# A minibinder against a RimJ/RimL-family N-acetyltransferase

The starting design is a 90-residue minibinder that meets its target, a RimJ/RimL-family protein N-acetyltransferase from Desulfobulbales, mainly through its second and third helices.

Target sequence: MIIRISMTIFGNTIKTPRLVLRKVDEEDIPLLVDWSNSEVAHGEYLTPDRISVEQCRKEHLAGMHWNEQKRAFIIEVKNGLPIGTIHYWIRPEQHHCGVMALKIAEQQYRSNGYGTEAQKYIIIHLMQRVKLAAVEMYTDIDNISQQRCLHKLGFELVKSLQYADGGVKRTGHLYRLDAEHFRNTPMYHFHYE

Starting binder: MSDFDYDNLDGLSFDQILEALEEAAETEDRKEKFARLDRVFAVLRQKFGFSSVQLYRLHKLAAAGQLAELLRVARRAYRSTQRRRFRSRR

In silico complex, binder last:
Amino acid sequence: MIIRISMTIFGNTIKTPRLVLRKVDEEDIPLLVDWSNSEVAHGEYLTPDRISVEQCRKEHLAGMHWNEQKRAFIIEVKNGLPIGTIHYWIRPEQHHCGVMALKIAEQQYRSNGYGTEAQKYIIIHLMQRVKLAAVEMYTDIDNISQQRCLHKLGFELVKSLQYADGGVKRTGHLYRLDAEHFRNTPMYHFHYE
Amino acid sequence: MSDFDYDNLDGLSFDQILEALEEAAETEDRKEKFARLDRVFAVLRQKFGFSSVQLYRLHKLAAAGQLAELLRVARRAYRSTQRRRFRSRR
Repeated sequence: MIIRISMTIFGNTIKTPRLVLRKVDEEDIPLLVDWSNSEVAHGEYLTPDRISVEQCRKEHLAGMHWNEQKRAFIIEVKNGLPIGTIHYWIRPEQHHCGVMALKIAEQQYRSNGYGTEAQKYIIIHLMQRVKLAAVEMYTDIDNISQQRCLHKLGFELVKSLQYADGGVKRTGHLYRLDAEHFRNTPMYHFHYE
Repeated sequence: MSDFDYDNLDGLSFDQILEALEEAAETEDRKEKFARLDRVFAVLRQKFGFSSVQLYRLHKLAAAGQLAELLRVARRAYRSTQRRRFRSRR
């Protein structure tokens, strides 16, 4: 079964009180590569991807950043400055479930609620416009700040798992927010455009 | 004491905006520095057509304190936007 992905009423853009989440464009490729290769942009809990501009552009032109199954957004503050990415993809065998991933790549914008705000508004879009039954997220077990953020957003721990990432063993958590819990979480009952 | 009213930059020439950019980047208080940069970047975006990627580069240079390179990159970006405007006036 194919889940039809609904666009927002603003097309490829989601506006929040302090942010604009906009579709990744080809012009952004050098920026994405810089963030993907940066230790600082990843912080303690993510491993840099080490991708070339040529490979990233090829992936973009092949639709890997924007298609019916996955969408990547640039997170901008209102003045137009890009500070990170947020993207989601639909699980191949659970078409009503999406997985979300966030990176606030500019260090000075971390711990200011921008990540929570970006996630909140993507979740509203996914639950109300795309009409997913659930949204999931993986996080490192040691990333207490993100875990607190996910609890505020109404996510519940599903399971813990261990994996290797580029030779580094990590313990992660899978968190889930289902549509019923979304409707009962007060944070989503009041939002700005 | 500041030479600029960061709440009213819209009427400035590009050279005056570069002076405001330099003053903002030299600001000692971190919170004030980024508030001033925010205002300058808004004008660069809205009035002078700078792209998100151009603003990103200026932001990194300002945060690193590389003032000479910041101004060189801003002037290069400005010249690039002027060439695009010339081509698009058909």

From binder helix 2, Asp38 hydrogen-bonds to Asn79 in a target loop, and Phe41 rests against the same residue. From helix 3, Ser52 hydrogen-bonds to the target's Arg22, Glu76 and Gly80 backbone and touches Pro82, while Val53 lies against target Glu27 and Leu55 against target Gly80.

Further along, binder Tyr56 sits among the target's Leu31, Asp34, Trp35 and Pro82, with a hydrogen bond to Asp34. Binder His59 leans on target Leu81 and hydrogen-bonds to Gln108, and binder Lys60 forms a salt bridge with target Glu106.

All structures and changes in binding described here come from computation, not from measurement.

## Helix 2 and the approach to helix 3

The first design combines A42N and S51R and is expected to enhance affinity. In helix 2, Ala42 only brushes target Asn79, and the longer Asn42 brushes Lys78 too. In the binder loop, Arg51 grazes target Glu27, as serine did. Opposite charges may help there, but such faint contacts do not explain the gain. Both mutations are carried forward.

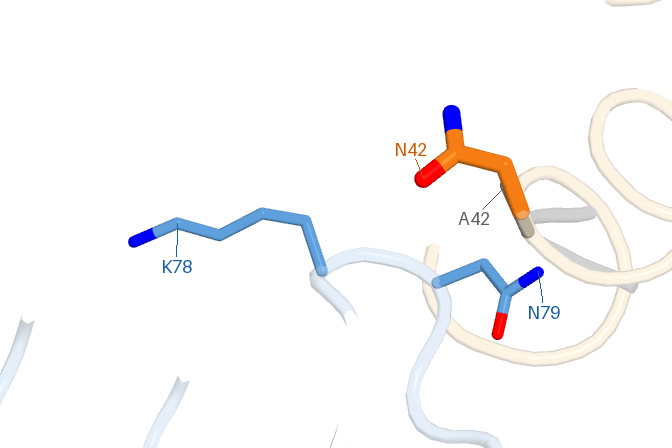
A42N beside target Lys78 and Asn79, with the old side chain in gray, the new one in orange and target residues in blue. Here and below, any dashes link polar atoms that lie close in one sampled model; only those that persist from model to model count as bonds in the text.

R30N with F41L comes out behind the best design so far in the prediction. Binder position 30 gives up a marginal contact with target Gln108. Leu41 only skims target Asn79 and Leu81, whereas the phenylalanine lay firmly against Asn79. Binder Asn42 now settles against Asn79, but perhaps cannot make up for the broad aromatic ring.

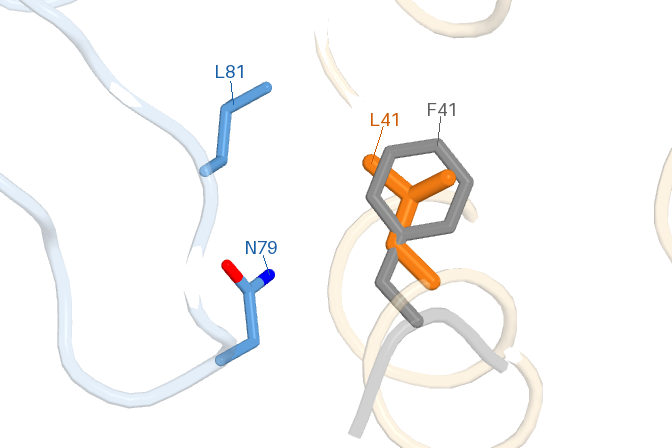
F41L with target Asn79 and Leu81.

F34Y and S52N together bring a large predicted loss, and the binder can no longer be placed reliably. Binder Phe34 had only a glancing contact with target Gln108, while Ser52 was tucked against target Pro82 and hydrogen-bonded to Arg22 and Glu76. Asparagine may be too bulky for that spot, though the added hydroxyl at 34 could also matter.

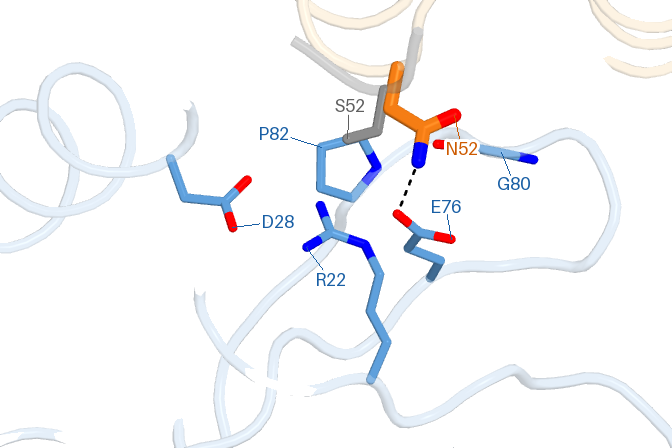
S52N among target Arg22, Asp28, Glu76, Gly80 and Pro82.

## The middle of helix 3 and its partners in helix 2

For R30A plus Y56E, the predicted effect is strongly negative, with no dependable model of the complex. Binder Arg30 was peripheral, but Tyr56 covered target Leu31, Trp35 and Pro82 and hydrogen-bonded to Asp34. Glutamate would bring a negative charge to a largely nonpolar patch beside an acidic residue, making it the likelier cause.

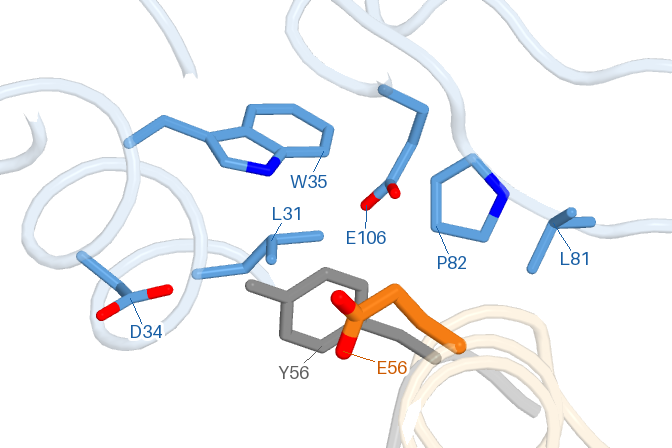
Y56E with target Leu31, Asp34, Trp35, Pro82 and their neighbors.

Pairing F41L with Y56L is expected to reduce affinity sharply, and the binder's position becomes uncertain. Leucine keeps both sites hydrophobic, but removes the ring that met target Asn79 and the one that met Leu31, Trp35 and Pro82. It also cannot hydrogen-bond to target Asp34. Nonpolar character alone seems insufficient for this pair of positions.

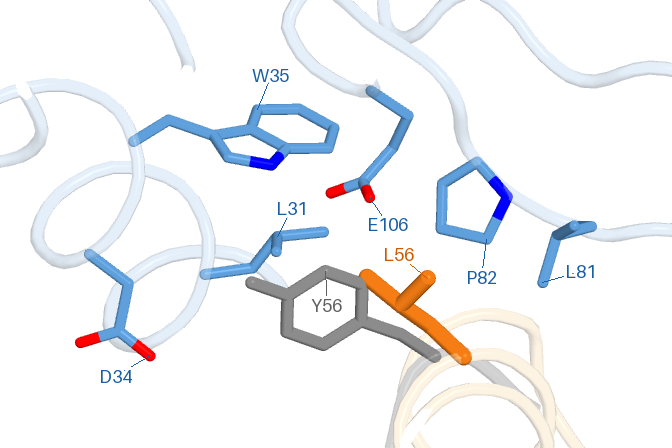
Y56L with target Leu31, Asp34, Trp35, Pro82 and their neighbors.

The design carrying F41L and L55D falls far behind in the prediction and yields no trustworthy arrangement. Binder Leu55 lay against target Gly80, where a glycine leaves the backbone open to close approach. Burying an aspartate there would probably be costly, on top of losing the Phe41 ring beside target Asn79.

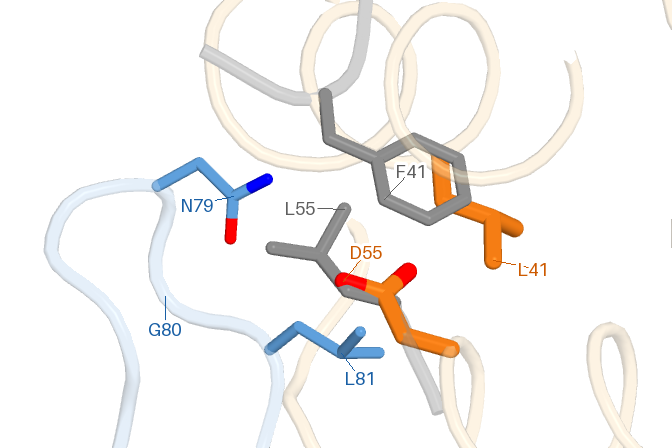
L55D and F41L beside target Asn79, Gly80 and Leu81.

## Either side of the loop between the helices

R45I with R51D gives a large predicted loss, leaving the binding mode unresolved. Binder Arg45 rested on target Gly80, and a branched isoleucine may fit that surface poorly. Position 51 turns from positive to negative near target Glu27, which could introduce repulsion. The two effects cannot be separated.

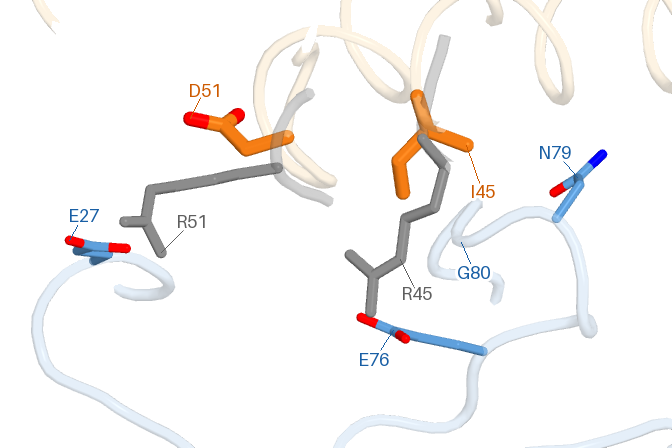
R45I and R51D with target Glu27, Glu76, Asn79 and Gly80.

R45H with V53L comes out ahead in the prediction. Binder His45 lies against both Asn79 and Gly80 of the target, where arginine engaged Gly80. In helix 3, Leu53 reaches target Pro30, a more natural partner for a nonpolar side chain than the Glu27 that valine met.

Elsewhere, binder Asn42 closes on target Asn79, Leu55 on Leu81 and Tyr56 on Asp34. This suggests a snugger fit overall, though neither mutation can be credited alone. Both join the best design so far.

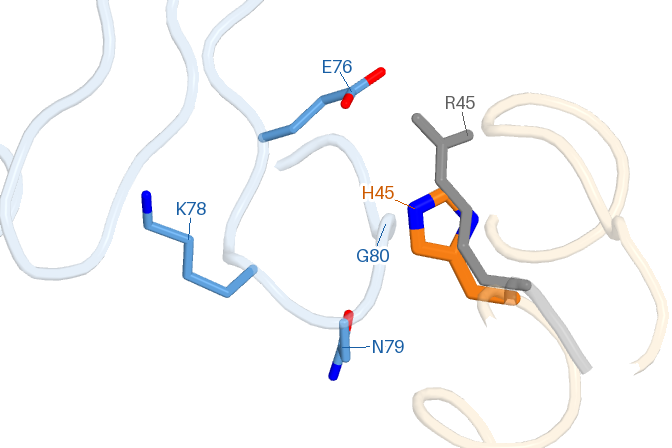
R45H with target Glu76, Lys78, Asn79 and Gly80.

## The far end of helix 3 and the Gly80–Leu81 surface

The predicted effect of L55V and K60R is negative. Binder Val55 still meets target Gly80 and Leu81, but Arg60 merely grazes target Asp34, abandoning lysine's salt bridge to Glu106. Binder Leu53 loses target Pro30, and Tyr56 trades its packing against Asp34 for Leu81.

New hydrogen bonds, from binder Gln46 to the target Lys78 backbone and from binder His59 to target Glu106, apparently do not compensate. Keeping a charge need not preserve a salt bridge.

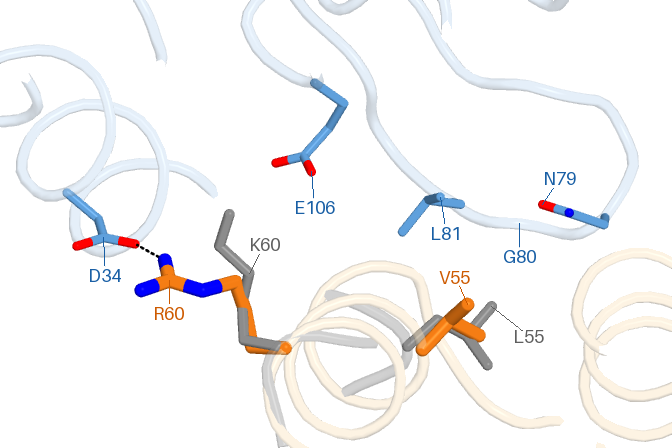
L55V and K60R with target Asp34, Gly80, Leu81 and Glu106.

L55Y combined with H59S is expected to reduce affinity greatly, and no convincing complex emerges. Tyrosine may crowd the space where binder Leu55 met target Gly80 and Leu81. Serine is probably too short to replace His59, which leaned on target Leu81 and hydrogen-bonded to Gln108.

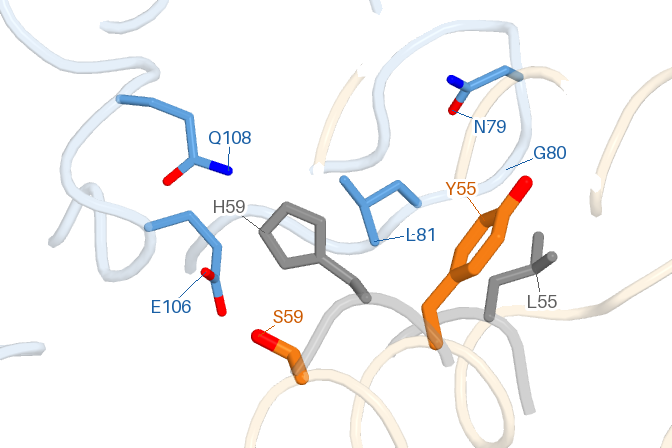
L55Y and H59S with target Gly80, Leu81, Glu106 and Gln108.

A large predicted loss follows F41L with K60Y. Binder Leu41 makes only light contact with target Asn79 and Leu81, both of which phenylalanine covered. Tyr60 finds no lasting partner, so the salt bridge to target Glu106 disappears. Binder Phe34 also loses its packing against target Gln108, and Tyr56 against Asp34 and Trp35, suggesting that the disturbance spreads beyond the mutated sites.

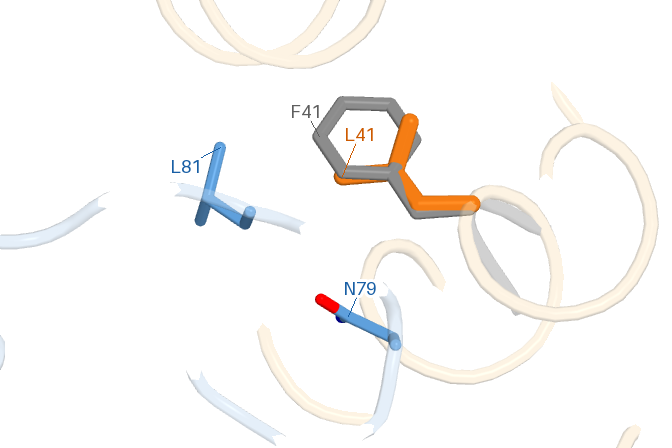
F41L with target Asn79 and Leu81.

## The start of helix 3 and the face of helix 2

R39P with S52A brings a predicted gain. Binder position 39, in helix 2, has no consistent target contact as either arginine or proline. Ala52 stays against target Pro82 but gives up serine's hydrogen bonds to Arg22 and Glu76.

The contacts do not explain the improvement. Alanine favors helices and has no hydroxyl to shed water from, which may help, but the proline could also act through the binder's shape. Both mutations are kept.

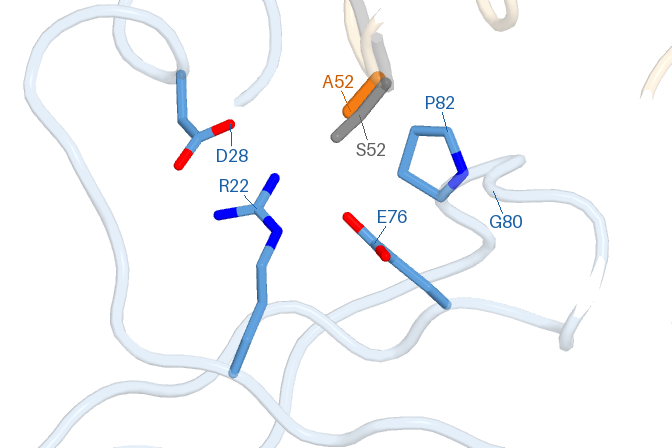
S52A among target Arg22, Asp28, Glu76, Gly80 and Pro82.

With D38T and R51W, the design comes out far behind in the prediction and has no reliable placement. Binder Asp38 hydrogen-bonded to target Asn79, and in the best design so far Arg51 forms a salt bridge with target Glu27. Tryptophan cannot supply that charge pairing, and threonine may not reproduce the hydrogen bond.

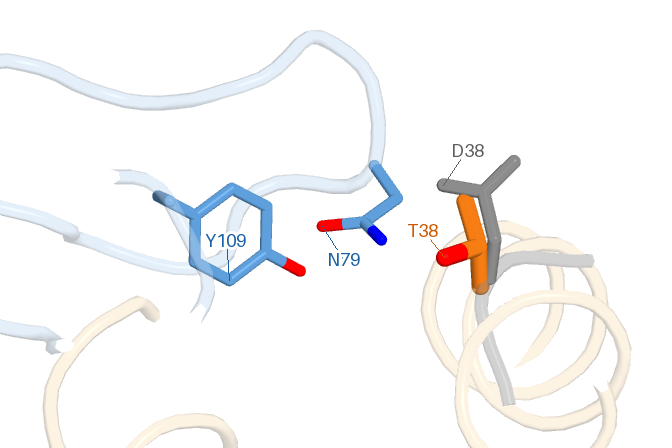
D38T, laid onto the earlier design's pose, with target Asn79 and Tyr109.

L53R together with L55F is expected to reduce affinity substantially, and the modelled complex is uncertain. Binder Leu53 sat against target Pro30 and Leu31, a nonpolar surface that probably suits arginine poorly. At 55, phenylalanine, like tyrosine before it, may be too large for the close fit against target Gly80 and Leu81.

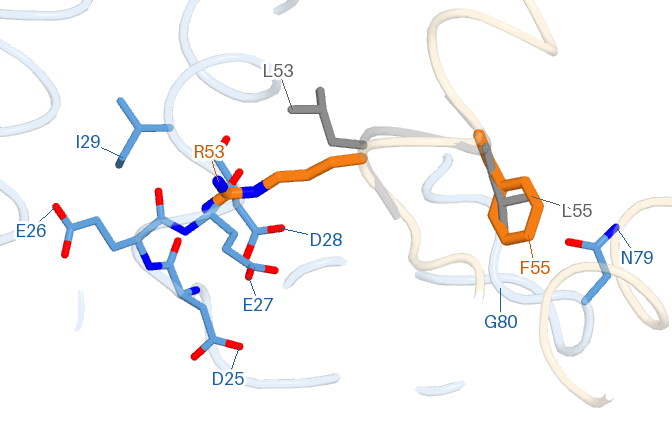
L53R and L55F, laid onto the earlier design's pose, with target residues Asp25 to Ile29, Asn79 and Gly80.

For F41D and L55E, the predicted effect is heavily negative, without a credible docking arrangement. Binder Phe41 and Leu55 jointly covered the target's Asn79–Leu81 stretch. Replacing both with acids removes that nonpolar cover and would put like charges near each other, with no positive partner among those loop residues.

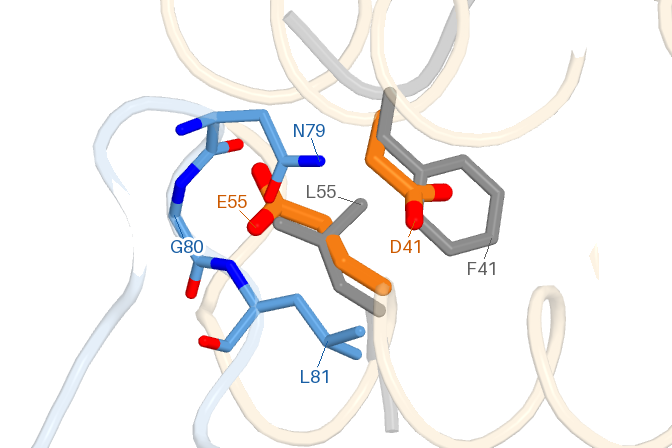
L55E and F41D, laid onto the earlier design's pose, with target Asn79, Gly80 and Leu81.

D38Y plus A52F produces a large predicted loss, and where the binder sits is unclear. Tyrosine replaces the aspartate that hydrogen-bonded to target Asn79, and phenylalanine replaces the small methyl group against target Pro82. Crowding at 52 would fit the earlier asparagine result, although neither substitution was tried alone.

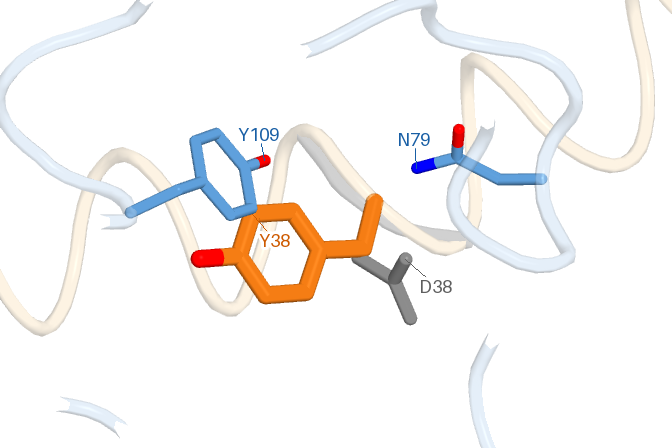
D38Y, laid onto the earlier design's pose, with target Asn79 and Tyr109.

F41Y with L55E lands far behind in the prediction, again without a well-defined complex. Tyrosine retains the ring that met target Asn79 and Leu81 but adds a hydroxyl, while glutamate brings charge to the Gly80–Leu81 surface. Every design with an acid at binder position 55 fares this way, which points there, though position 41 changes in each as well.

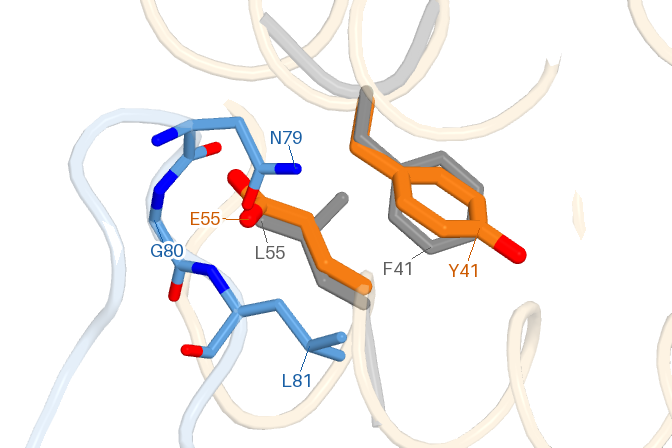
L55E and F41Y, laid onto the earlier design's pose, with target Asn79, Gly80 and Leu81.

## The complete interface

The best design overall carries R39P, A42N, R45H, S51R, S52A and V53L. Its predicted binding is far better than that of the starting design, and its interface is modelled with confidence.

Final binder: MSDFDYDNLDGLSFDQILEALEEAAETEDRKEKFARLDPVFNVLHQKFGFRALQLYRLHKLAAAGQLAELLRVARRAYRSTQRRRFRSRR

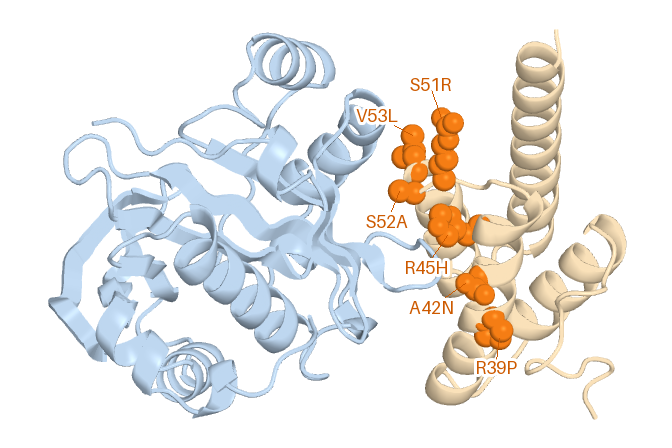
The whole final complex, with the target in pale blue, the binder in pale orange and the side chains that differ from the start as orange spheres.

Because mutations came in pairs, the preference at any one position is an inference. The predictions favor close coverage of the target's Asn79–Pro82 loop. On binder helix 2, that means Asp38 for a hydrogen bond to target Asn79, the Phe41 ring against Asn79 and Leu81, and Asn42 and His45 alongside. On helix 3, it means a small residue such as Ala52 against target Pro82 and a medium-sized aliphatic Leu55 over Gly80 and Leu81.

They also favor binder Leu53 against target Pro30 and Leu31, and Tyr56, whose ring meets Leu31, Trp35 and Pro82 while it hydrogen-bonds to Asp34. Polar contacts frame this core: binder Arg51 pairs with target Glu27, His59 with Gln108 and Lys60 with Glu106.

The predictions argue against charge at binder positions 41, 53, 55 and 56, larger side chains at 52, aromatic rings at 55, and leucine in place of the rings at 41 and 56. They also disfavor replacing Asp38 or His59, or giving up the salt bridges at 51 and 60.